# Nanobody variants against a Curtobacterium SCP2 domain-containing protein

This site on an SCP2 domain-containing protein from Curtobacterium mixes charged side chains, exposed backbone and hydrophobic patches. A binder must cover the nonpolar surface while offering partners to the polar groups it shields from water.

Target sequence: MPEIMEVRDVLAVIRPAVLAMLHPHEAATLQLFLIDVGDSVRAWDNSWTPLQDDDVVIDGSAMARWRILREHGGSGSLHIEGGTDELVAAVQSDLQDFIACSRRTWGELRPLPPR

Starting nanobody (VHH): EVQLVESGGGVVQPGGSLRLSCAASGFTFSSYPMYWYRQAAGIERELIASISMRGYAIYVDSVKGRFTISRDNSENTMYLQMNSLRAEDTGLYYCARPKGFFFGPLDLNDPNDFYWGQGTLVTVSS

Predicted structure:
């Protein structure tokens, strides 16, 4: 059976992992939420609606989105059945891509925090 | 490292068919939408088809009805079946995976928003 979590519980896992990669002034600006993956054209358009904290998440049903220093980014779909370590690693990989693509002070490669 | 390797290109007559493959490695393939682009000589790369994580396909008008995008998440591979090929379909075909979003929604026209393969050449000639 697929593992089921609430949005708030997924955020409780990934939020510390995201904060660990940010400088303090970046972390102070973090907005982090989940969206539904969706089934249609909306996979790439800007019409996504944030999930509520008590919405159900199953494997691959949600994606992370963040705003940091007024810039927007996000993850691929979140695979919760692989366990916490794999989920954190995947989110941190996507965040590293986001940071590396910044044209301001974000263009640095950052070491992943110890586990 | 994210790697994308296209294959299956070749020379074909108008009206012919080809099937392209994109082998993916270094990431969780099923976590991302995937894209096919093509580039004719002297033109910017253009999006031709996309497929969501759940297999929903979208096509530009010029290939709709002739091309079919698909994915096999268990084999980490995306496909493009190209039928009824025309001379204007000639070009270098790339598969692409989006990077983490830089400034909100993915910009489909910014090559820096994607990981790319090296491309596979399709030549349609009589």
């Amino acid at each position: 059976m697929p593992e089921i979590m609430e949005v708030r519980d997924v955020l409780a896992v990934i939020r510390p992992a995201v904060l660990a990669m940010l400088h303090p002034h970046e972390a102070a600006t973090l907005q982090l939420f989940l969206i539904d993956v969706g089934d249609s054209v909306r996979a790439w358009d800007n019409s996504w609606t944030p999930l509520q904290d008590d919405d159900v998440v199953i494997d691959g049903s949600a994606m992370a989105r963040w705003r940091i220093l007024r810039e927007h980014g996000g993850s691929g779909s979140l695979h919760i059945e692989g366990g916490t370590d794999e989920l954190v690693a995947a989110v941190q990989s996507d965040l590293q891509d986001f940071i590396a693509c910044s044209r301001r002070t974000w263009g640095e490669l950052r070491p992943l925090p110890p586990r | 490292e994210v790697q994308l390797v296209e294959s299956g290109g070749g020379v074909v007559q108008p009206g012919g068919s080809l099937r392209l493959s994109c082998a993916a490695s270094g990431f969780t393939f099923s976590s991302y939408p995937m894209y096919w682009y093509r580039q004719a000589a002297g033109i910017e790369r253009e999006l031709i088809a996309s497929i969501s994580m759940r297999g929903y396909a979208i096509y530009v008008d010029s290939v709709k009805g002739r091309f079919t995008i698909s994915r096999d998440n268990s084999e980490n591979t995306m496909y493009l079946q190209m039928n009824s090929l025309r001379a204007e379909d000639t070009g270098l075909y790339y598969c692409a995976r989006p990077k983490g979003f830089f400034f909100g929604p993915l910009d489909l026209n910014d090559p820096n928003d994607f990981y790319w393969g090296q491309g596979t050449l399709v030549t349609v000639s009589s």

The structures and binding effects described here may be plausible, but all are predicted rather than measured. Numbering is sequential along each chain. Each variant is made from, and compared with, the parent sequence, meaning the best design so far.

## R97->N

Binder R97, in CDR3, forms a salt bridge with target D97. With asparagine there, predicted affinity falls, and the edit is dropped. The variant has no reliable pose, but a short, neutral amide probably cannot replace the charge pair.

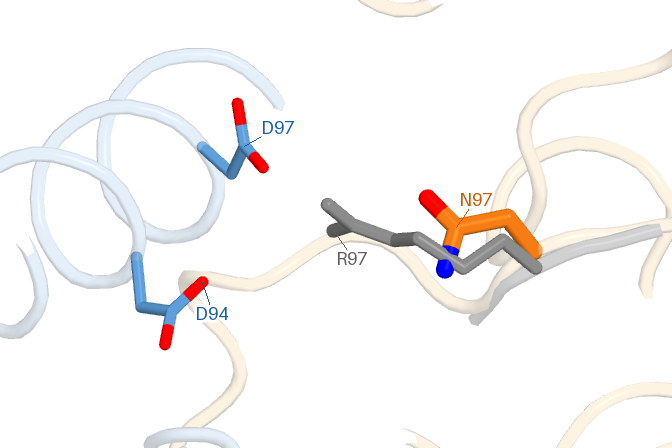
R97->N laid onto the parent pose near target D94 and D97, with the old side chain gray, the new one orange and target residues blue. Dashes in these pictures mark polar contacts in a single prediction; only those that persist from model to model count as bonds in the text.

## R54->Y

Tyrosine replaces CDR2 residue R54, which only grazes target V37, G38, D39, G60 and S61. The edit is expected to hurt, so arginine stays. No dependable pose emerges, and such faint contacts explain little, though attraction to the acidic target D39 may be lost.

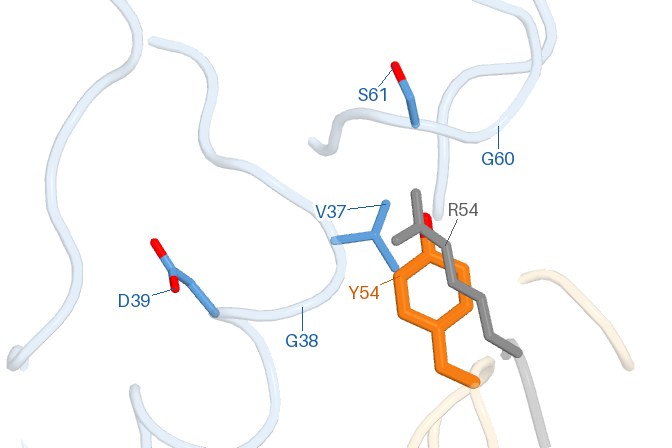
R54->Y beside target V37, G38, D39, G60 and S61.

## Y56->N

Binder Y56, in CDR2, rests against target loop residue D39. The asparagine variant outperforms in silico and becomes the parent sequence. N56 keeps that contact and adds a hydrogen bond to the D39 backbone, while binder K99 gains contact with target D97. A compact amide seems better suited than a ring to this exposed backbone.

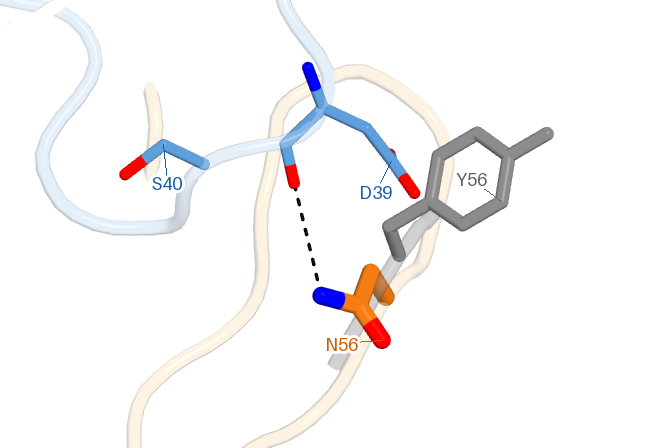
Y56->N beside target D39 and S40.

## Y115->Q

In CDR3, Y115 both lies against target D97 and hydrogen-bonds to it. The glutamine variant is expected to be a weaker binder and is set aside. Its placement is uncertain. Glutamine can also donate hydrogen bonds, so the ring's reach and rigidity may be what matter.

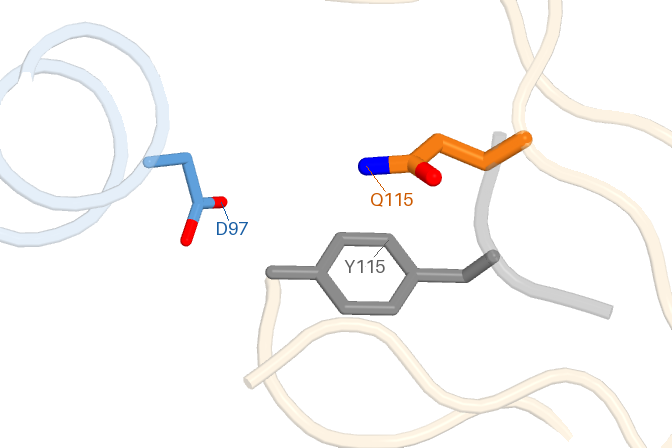
Y115->Q beside target D97.

## K99->N

This edit shortens and neutralizes CDR3 residue K99, which leans on target D97. Predicted affinity falls sharply, and lysine is retained. The complex cannot be modelled with confidence; lost length, lost charge or both could be responsible.

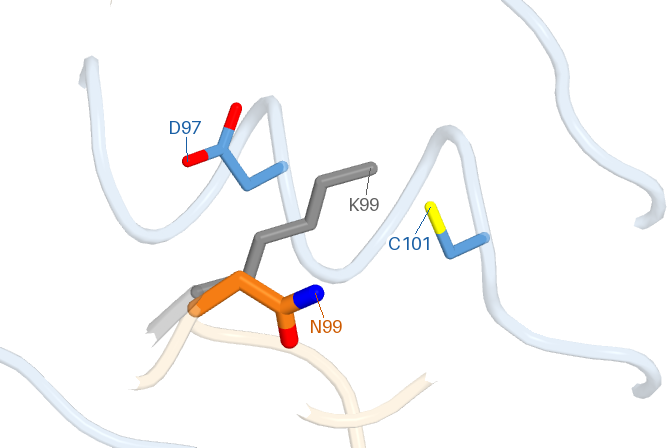
K99->N beside target D97 and C101.

## R54->N

Binder R54, brushing target V37, G38 and D39, now becomes asparagine. The variant underperforms in silico and is not kept. It too lacks a trustworthy pose. Both a large and a small neutral replacement fare worse, which suggests a longer-range role for the positive charge.

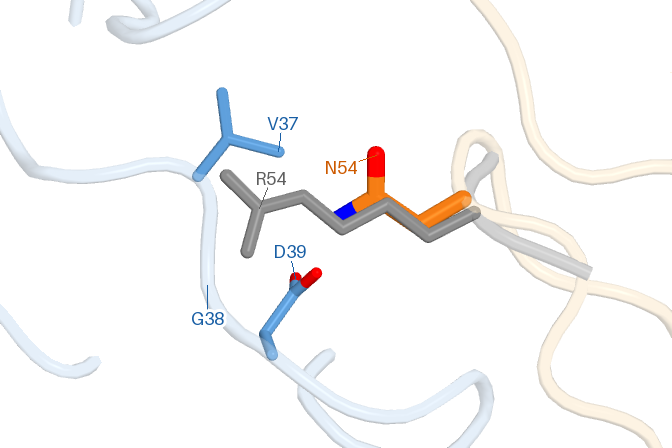
R54->N beside target V37, G38 and D39.

## D113->Y

CDR3 residue D113 has no consistent contact with the target. With tyrosine in its place, predicted affinity rises, and the edit joins Y56->N in the parent sequence. Y113 reaches target C101, on a helix. The ring probably buries nonpolar surface, and removing a negative charge near an acidic helix may also contribute.

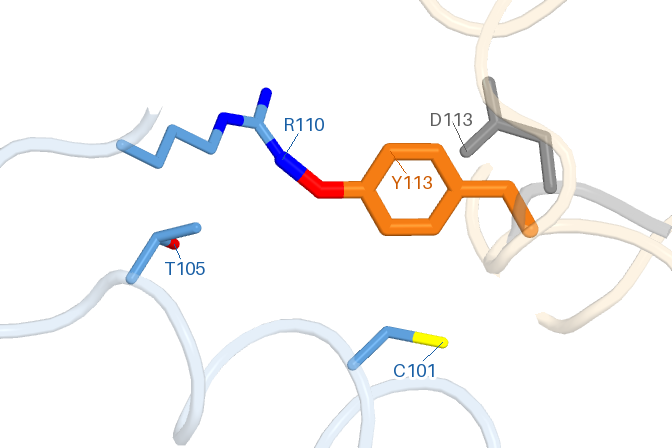
D113->Y beside target C101, T105 and R110.

## Y113->N

Asparagine replaces binder Y113, whose ring sits against target C101. This is expected to hurt, so tyrosine remains. N113 makes no lasting target contact, although binder Y32, P33 and P98 gain contact with target W44. Those gains apparently do not make up for losing the ring.

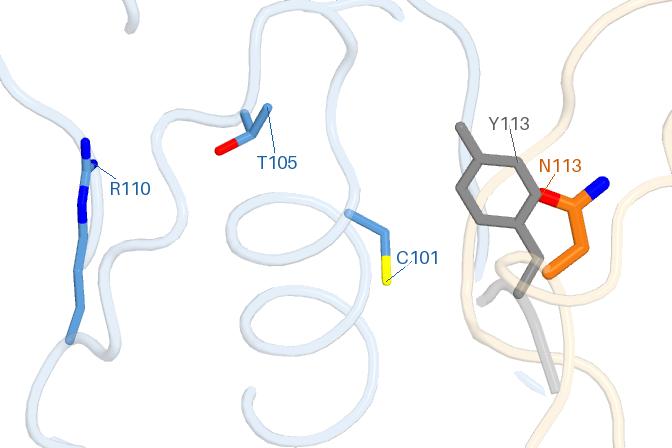
Y113->N beside target C101, T105 and R110.

## K99->M

Binder K99, now lying along target D97 and C101, becomes methionine. Predicted affinity is essentially unchanged, and the parent sequence keeps lysine. M99 touches the same residues. Taken with the asparagine variant, this suggests that a long side chain matters more here than a charge.

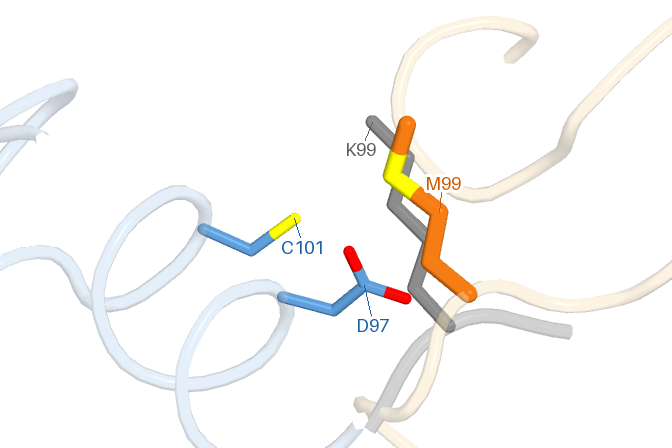
K99->M beside target D97 and C101.

## R97->L

In the current parent sequence, binder R97 forms salt bridges with both D94 and D97 of the target. The leucine variant is expected to be a much weaker binder and is discarded. No convincing pose is found. Leucine presumably leaves both carboxylates without their counter-charge and offers no side-chain hydrogen bond in return.

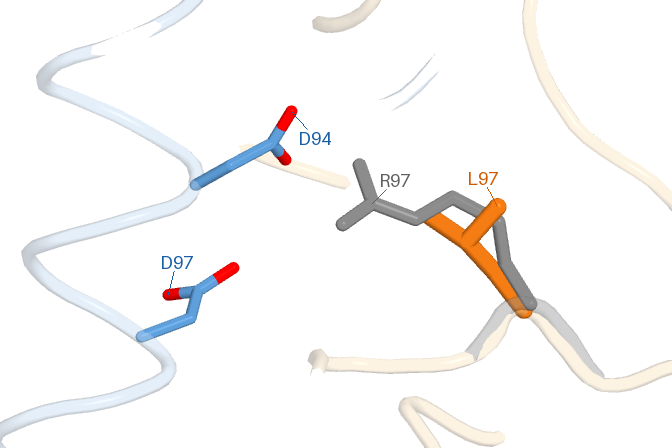
R97->L laid onto the parent pose near target D94 and D97.

## L108->D

CDR3 residue L108 makes a hydrophobic contact with target W44. Changing it to aspartate is expected to help, and the edit enters the parent sequence. D108 forms a salt bridge with target R42, and binder F101 gains contact with target A43. The charge pair is likely worth more than the nonpolar contact it replaces.

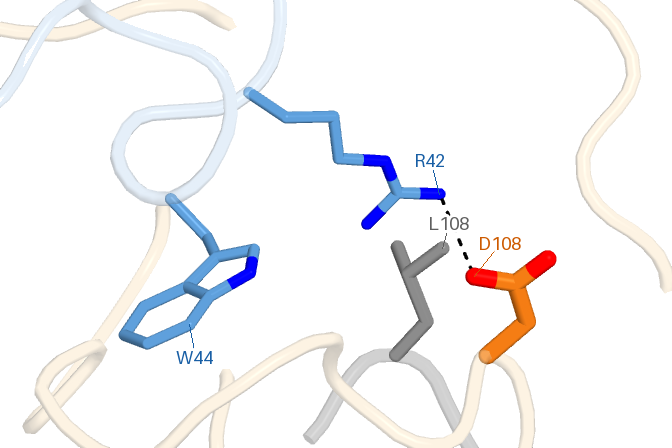
L108->D beside target R42 and W44.

## Y113->V

Valine takes the place of binder Y113, which covers target C101. The variant underperforms in silico, leaving the parent sequence as it is. V113 has no stable contact with the target. Hydrophobicity alone seems insufficient, as valine, like aspartate and asparagine, is probably too short.

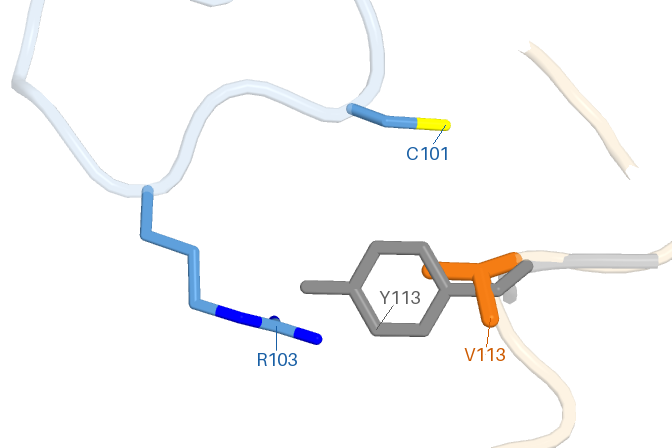
Y113->V beside target C101 and R103.

## F101->G

This edit removes the side chain of CDR3 residue F101, which nestles against target A43 and W44. Predicted affinity falls, so phenylalanine stays. G101 makes backbone-to-backbone hydrogen bonds with target G74 and D94. The backbone of binder G100 also bonds to target D97, and binder F103 meets target A43 and G74. Lost aromatic burial and a floppier loop plausibly outweigh these additions.

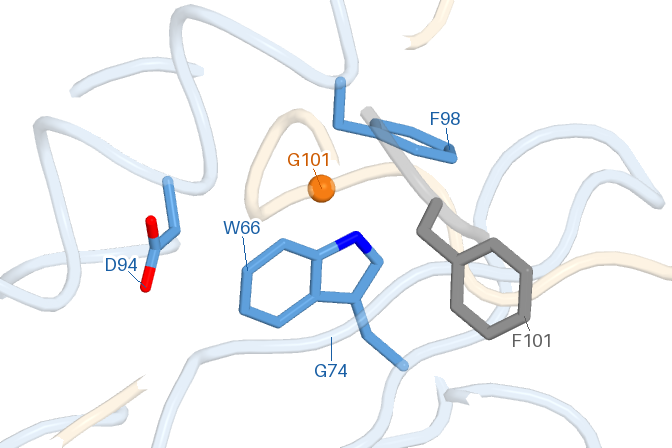
F101->G near target W66, G74, D94 and F98, with the old binder laid onto the new pose.

## I58->F

In CDR2, I58 sits against target V41. A phenylalanine here is expected to weaken binding and is not carried forward. F58 still touches V41, but binder P33 and S50 no longer do. Meanwhile, binder Y35 meets target W44, binder F103 meets target H72, and binder R54 hydrogen-bonds to the target G38 backbone. The larger ring may disrupt the close fit around V41.

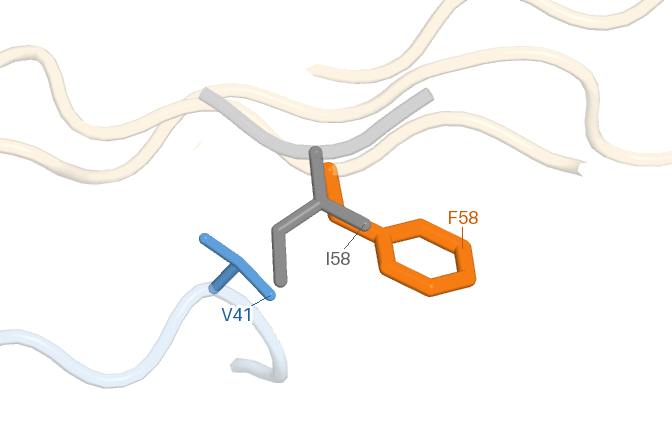
I58->F beside target V41.

## S31->L

CDR1 residue S31 lies against target G76 and S77, and hydrogen-bonds to the S77 backbone and to target H79. The leucine variant underperforms in silico by a wide margin, and serine is kept. Its binding mode is unresolved. Leucine lacks the hydroxyl, and its bulk may also prevent the two backbones from pairing.

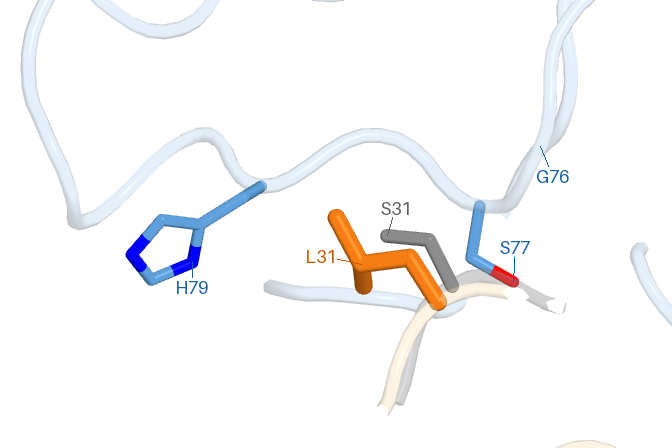
S31->L beside target G76, S77 and H79.

## Y56->N/L108->D/D113->Y

The best design of the series carries these three edits and is expected to be a far stronger binder than the start. Its modelled interface is moderately confident.

Final sequence: EVQLVESGGGVVQPGGSLRLSCAASGFTFSSYPMYWYRQAAGIERELIASISMRGNAIYVDSVKGRFTISRDNSENTMYLQMNSLRAEDTGLYYCARPKGFFFGPLDDNDPNYFYWGQGTLVTVSS

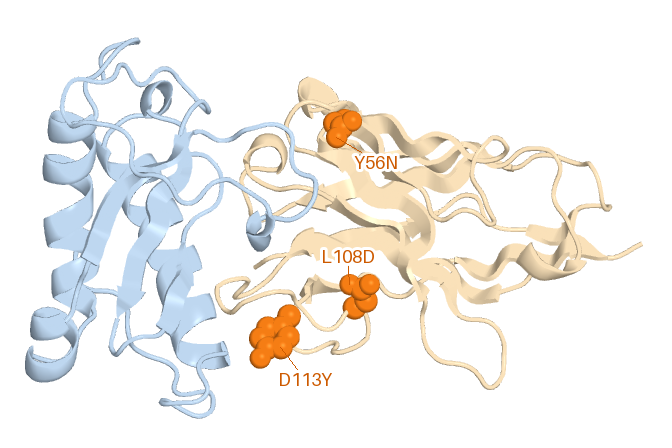
The final complex, with the target pale blue, the binder pale orange and the side chains of Y56->N/L108->D/D113->Y as orange spheres.

## What this target wants from a binder

Along the target helix bearing D94, D97 and C101, the predictions favor arginine at binder position 97, tyrosines at 113 and 115, and a long side chain, lysine or methionine, at 99. Across target V37 to W44, they favor arginine at binder position 54, a small amide at 56, isoleucine rather than phenylalanine at 58, an aromatic ring at 101, and an acid at 108 to pair with target R42. Beside target S77 and H79, they favor a small hydrogen-bonding serine at binder position 31.

The largest predicted penalties come from leucine at the polar binder positions 31 and 97, and from shortening position 99 to asparagine. The predictions also disfavor neutralizing R54 or removing the rings at 101, 113 and 115, even when new contacts appear elsewhere.